User: What surface does this minibinder cover on NapD, the periplasmic nitrate reductase chaperone from Flavobacteriaceae?

Target: MPIKSYLVHPSEGKKDQLAQKLSNMEHCEVLPAENEEVLILVTETNSKQEEEILKENLEQISDIKLMAMVSGFDTPKNT

Starting binder: NFSFAEMIQYLVNDIIDEFGSKLTPKLMKDVHLEILQIAINVAPPEDVDKELTDEEEKRMMEEYKKFKAKLKKELNQ

Computed backbone of the complex, before any changes:
Amino acid sequence: MPIKSYLVHPSEGKKDQLAQKLSNMEHCEVLPAENEEVLILVTETNSKQEEEILKENLEQISDIKLMAMVSGFDTPKNT
Amino acid sequence: NFSFAEMIQYLVNDIIDEFGSKLTPKLMKDVHLEILQIAINVAPPEDVDKELTDEEEKRMMEEYKKFKAKLKKELNQ
């Protein structure tokens, strides 16, 4: 199952709104960085199709100034 | 020197290498959050591909080792 992490740079003045939007999205965990205008986003999807849908949904968010993938890996599916 | 992104991937891989079979998906997400929070506290990135200084790498590694030791104790309990 792919787990990926990103740094998300909000548009000016949008940090709190963006954090709220992202926290409500499926497959997303968000942590606003302390004292910085950046959010930590960690995603986990169960398939490539879910990942593509999530990516499309993220691209629709105008509150995101810049999003950069920091790390990514597949965890083995442990039953 | 590692870039910010390379350092994060290195630390995540180090966790996977040591704790592999004990890592649930939830724990891995929490590890990602903590490692990224540590790195941002040391060297907030303008660009995740920018190389870290020697001091930034040293500080990240020091804080990471504290986190890793705490995690190891929790998983061995």

Advisor: It covers a largely hydrophobic face of strands bearing target L7, I40, V42 and V70, along with acidic E29 and E44 and the loop residue F73. The 77-residue binder lays two helices and a loop against it. Every structure and outcome here is computed, and none has been confirmed by experiment.

User: What does M28K do in the binder's second helix?

Advisor: Predicted affinity holds about level, so the parent, the best design so far, stays. Methionine rests on target F73, while lysine rests on target I3, perhaps an even trade.

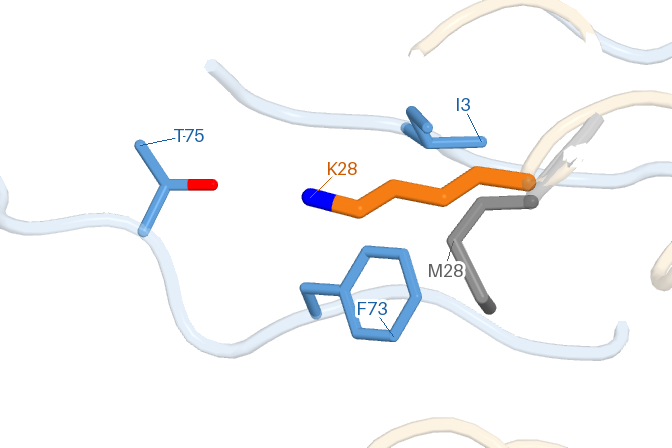
M28K near target I3 and F73, with the old side chain gray, the new one orange and target residues blue. In every panel, a dashed line is a polar contact in that particular model; the text follows the consensus of the predictions, so the two can differ.

User: And H32F, one turn along?

Advisor: Predicted affinity hardly moves, and the parent stays. Histidine lies against target I3, S5, V42 and F73 and hydrogen-bonds to S5 and S71. Phenylalanine loses those bonds but adds packing against target S71 and G72, which may compensate.

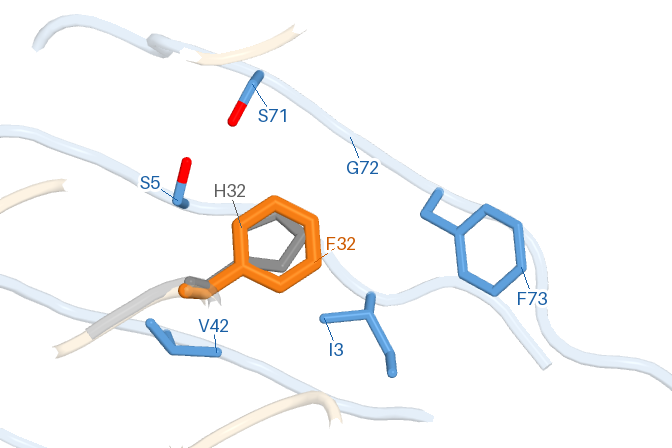
H32F beside target S5, S71 and F73.

User: What about D30T in the same helix?

Advisor: Predicted affinity is essentially unchanged, so aspartate stays. It sits near the like charge of target E29, whereas threonine makes no lasting contact. That repulsion apparently costs little.

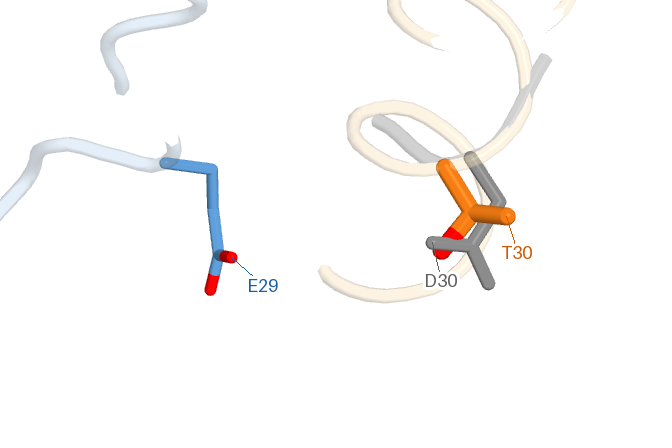
D30T near target E29.

User: How does L36A fare, further along that helix?

Advisor: Predicted affinity rises, and this variant becomes the parent. Leucine touches target L7, I40 and V70, and alanine only I40. Among other shifts, binder H32 now reaches target G72 and binder V48 reaches target V70, so a smaller side chain may let the binder settle better.

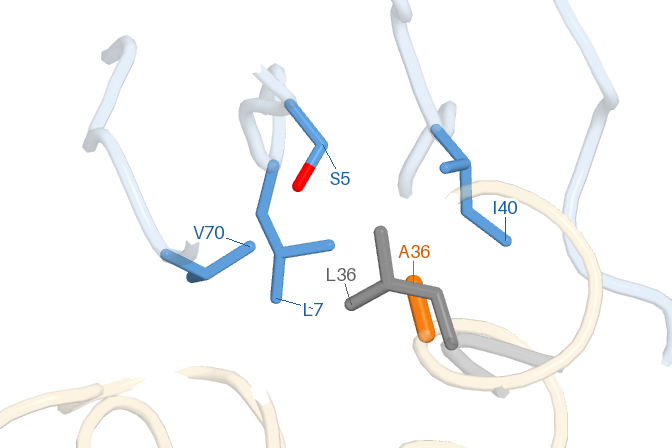
L36A facing target L7, I40 and V70.

User: What about I8V in the first helix, together with A36S?

Advisor: Predicted affinity falls sharply. The two positions still touch target V70 and I40 respectively, but binder P45 and V48 lose contacts with target E36 and V70. Valine may underfill its space, or serine's hydroxyl may suit the nonpolar surroundings poorly; this variant cannot separate them.

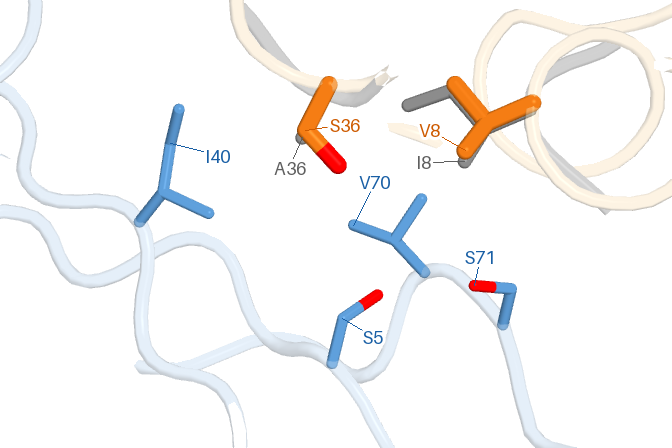
I8V and A36S with target I40 and V70.

User: And I40F in the binder's second helix?

Advisor: There is a large fall in predicted affinity. Isoleucine nestles among target L7, A33, E36, V38 and I40. The ring may be too bulky there, but its position is too uncertain for contacts to explain the result.

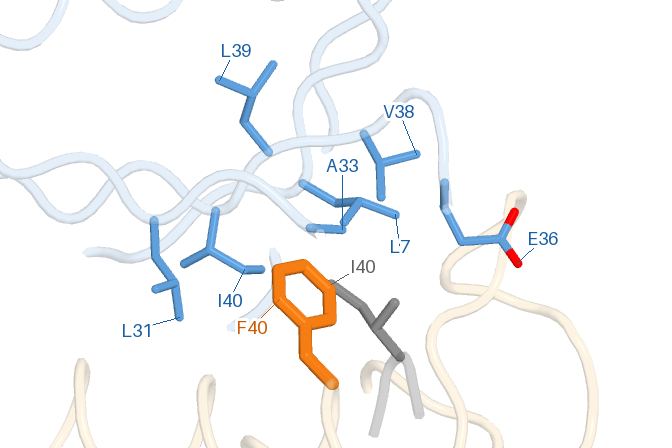
Binder I40F near target L7, A33, V38 and I40.

User: What happens with M28G?

Advisor: Predicted affinity falls. In this parent methionine leans on target I3, while glycine only grazes target F73. Losing the side chain probably costs packing, and glycine also tends to destabilize helices.

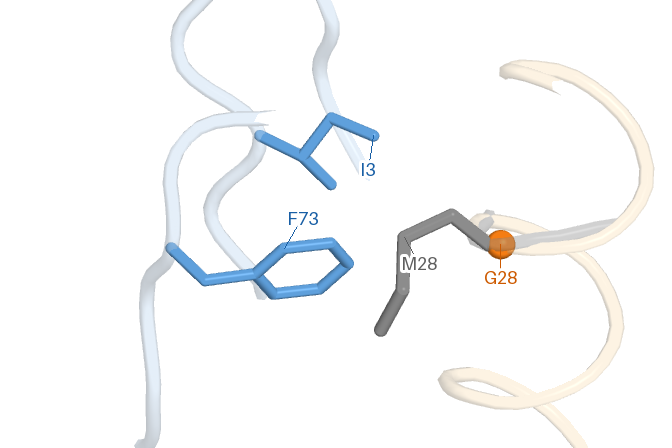
M28G beside target I3 and F73.

User: And P45L, in the loop after the second helix?

Advisor: The substitution lowers predicted affinity. Proline meets target E36, whereas leucine meets target L7 and V38. Those hydrophobic contacts do not explain a loss, though proline's rigidity may help shape the loop.

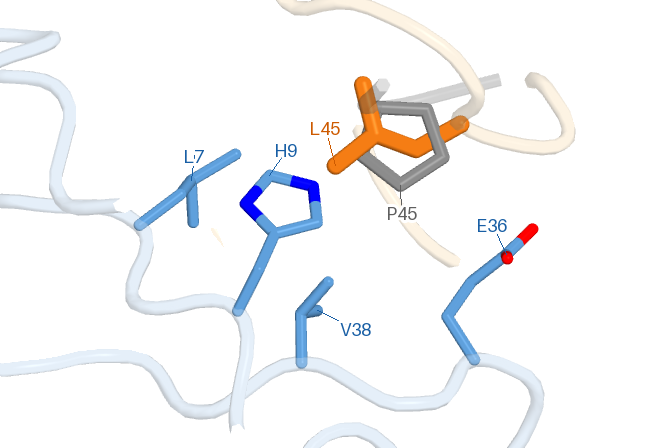
P45L with target L7, E36 and V38.

User: What does A36I do alongside the loop substitution E46D?

Advisor: Predicted affinity falls. Isoleucine adds target V70 to alanine's contact with I40, but binder H32 loses packing against target S5, S71 and G72. Aspartate gives up glutamate's faint contact with target H9. Bulk at 36 may lift the helix, although neither substitution is tested alone.

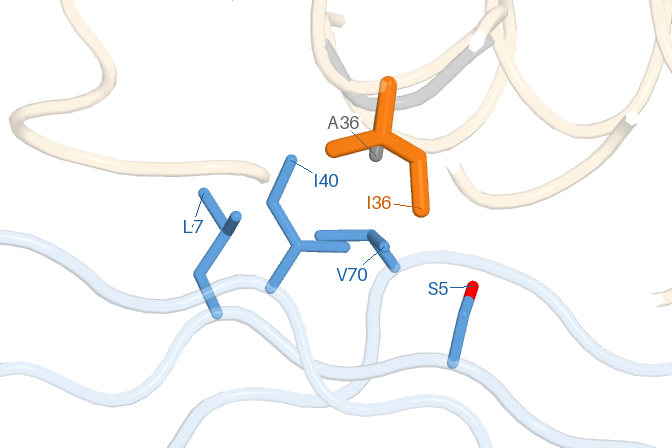
A36I facing target S5, I40 and V70.

User: How about M28I?

Advisor: Predicted affinity stays about the same, and the parent is retained. Isoleucine touches target I3 as methionine does, suggesting that various sizeable side chains can serve here.

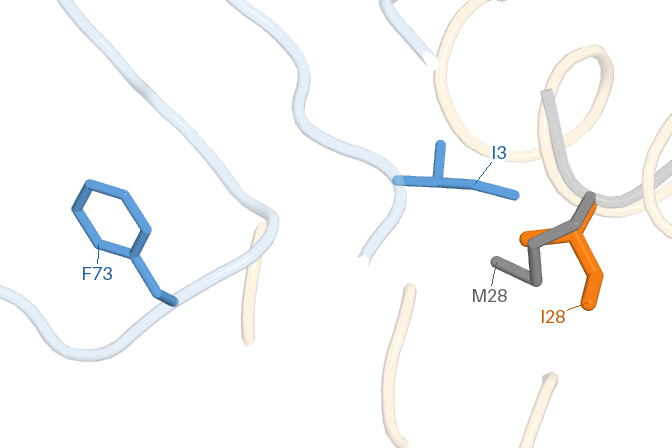
M28I near target I3 and F73.

User: And L33W, in the second helix?

Advisor: Predicted affinity falls steeply. Leucine covers target L31, I40 and V42; tryptophan keeps only V42 of these and meets E29. It seems too large to sit on the hydrophobic patch.

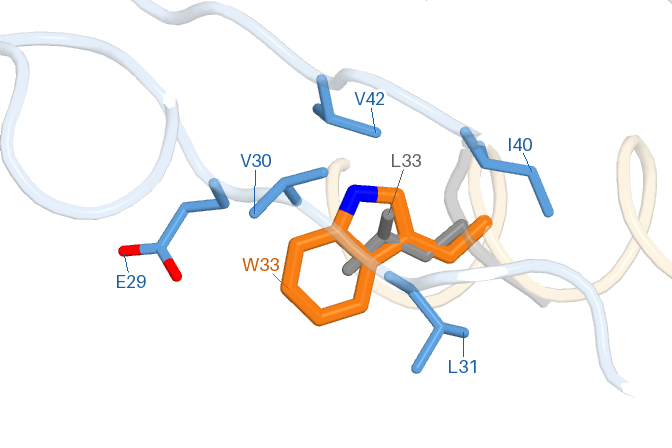
L33W with target E29, L31, I40 and V42.

User: What about M28K combined with L33F?

Advisor: Predicted affinity rises, and both substitutions enter the parent. Lysine keeps methionine's contact with target I3. Phenylalanine retains leucine's partners, target L31, I40 and V42, and adds E29 and V30. That broader coverage is the likelier cause, since M28K alone is neutral, albeit in the starting design.

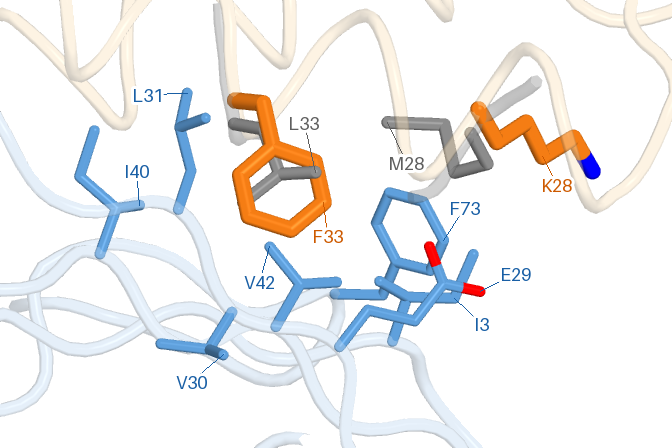
M28K and L33F with target I3, E29, V30, L31, I40 and V42.

User: What does I8Y do in the first helix?

Advisor: Predicted affinity falls. Tyrosine keeps isoleucine's contact with target V70 and hydrogen-bonds to target S5, but binder Q9 and H32 lose packing against target S71 and S5 respectively. The ring may crowd its neighbors.

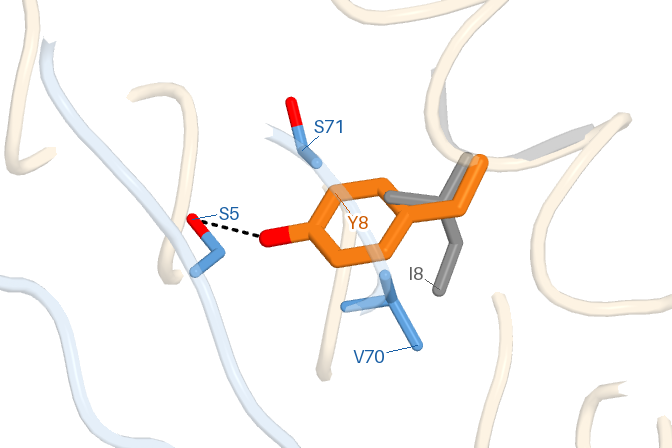
I8Y beside target S5, V70 and S71.

User: And F33V?

Advisor: This variant's predicted affinity falls. Valine holds target L31 and V42 but loses phenylalanine's contacts with E29, V30 and I40. It is probably too short to span the patch.

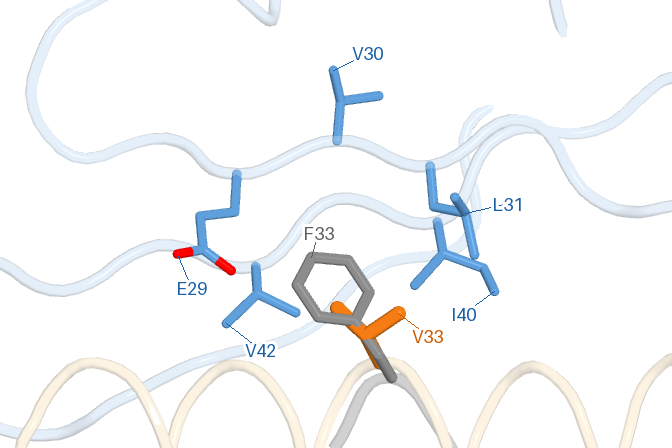
F33V facing target L31, I40 and V42.

User: What about K26Q, early in the second helix?

Advisor: There is little change in predicted affinity, so lysine stays. It has no stable target partner, while glutamine hydrogen-bonds to target E29. Competition from water may leave that bond worth little.

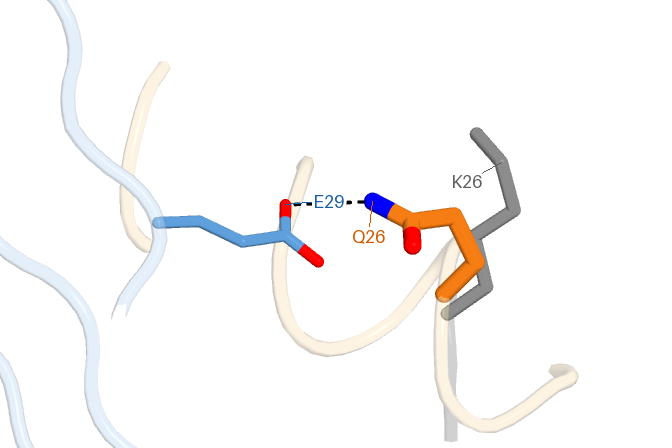
K26Q near target E29.

User: How does H32L fare?

Advisor: Predicted affinity rises, making this variant the parent. Leucine gives up histidine's hydrogen bonds to target S5 and S71, keeps the packing against I3 and S5, and adds K4, V42 and F73. Binder L23, K28 and V31 also close around target F73. Since phenylalanine is neutral in the starting design, shape may matter alongside hydrophobicity.

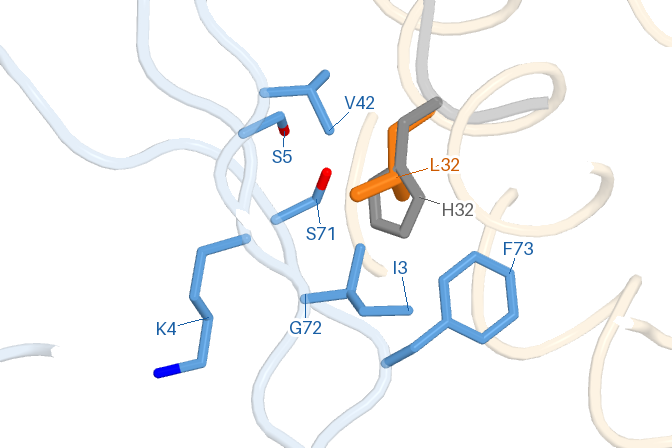
H32L among target I3, K4, S5, V42 and F73.

User: And K29E in the binder's second helix?

Advisor: Predicted affinity falls a long way. Lysine forms salt bridges with target E29 and E44. Glutamate still touches target V42 but loses both bridges and puts a negative charge beside target E29, which likely explains the loss.

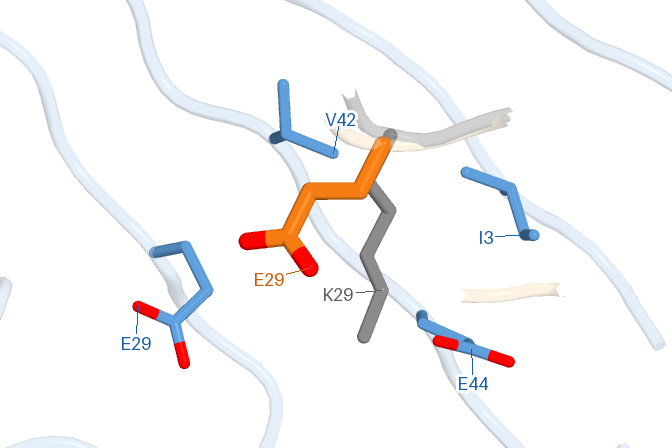
Binder K29E with target E29, V42 and E44.

User: Which design is best overall?

Advisor: The one carrying M28K, H32L, L33F and L36A, with a confidently modelled interface and predicted affinity far above the start: NFSFAEMIQYLVNDIIDEFGSKLTPKLKKDVLFEIAQIAINVAPPEDVDKELTDEEEKRMMEEYKKFKAKLKKELNQ

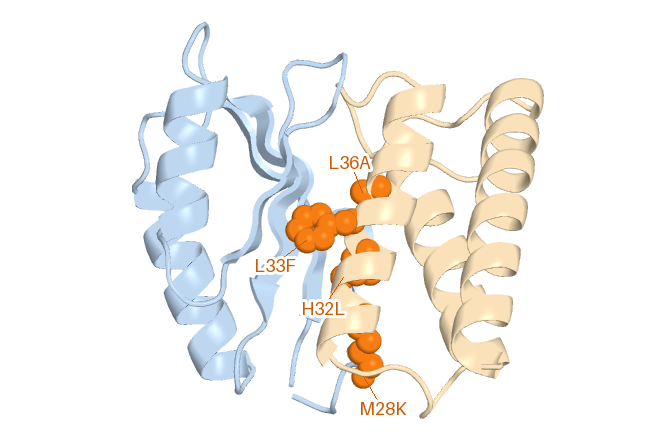
The final complex, with the target pale blue, the binder pale orange and side chains that differ from the start as orange spheres.

User: What does this target want from a binder?

Advisor: The predictions favor closely fitted hydrophobic side chains along the binder's second helix: leucine at 32 against target I3, V42 and F73, phenylalanine at 33 across target L31, I40 and V42, a small alanine at 36, and isoleucine at 40. They also favor lysine at binder 29, pairing with target E29 and E44, along with isoleucine at binder 8 and proline at 45. Binder position 28 accepts methionine, lysine or isoleucine.

In the binder, they disfavor an acidic residue at 29, glycine at 28, leucine at 45, tyrosine at 8, phenylalanine at 40, tryptophan or valine at 33, and probably bulk at 36. On this surface, fit appears to count for more than an added hydrogen bond.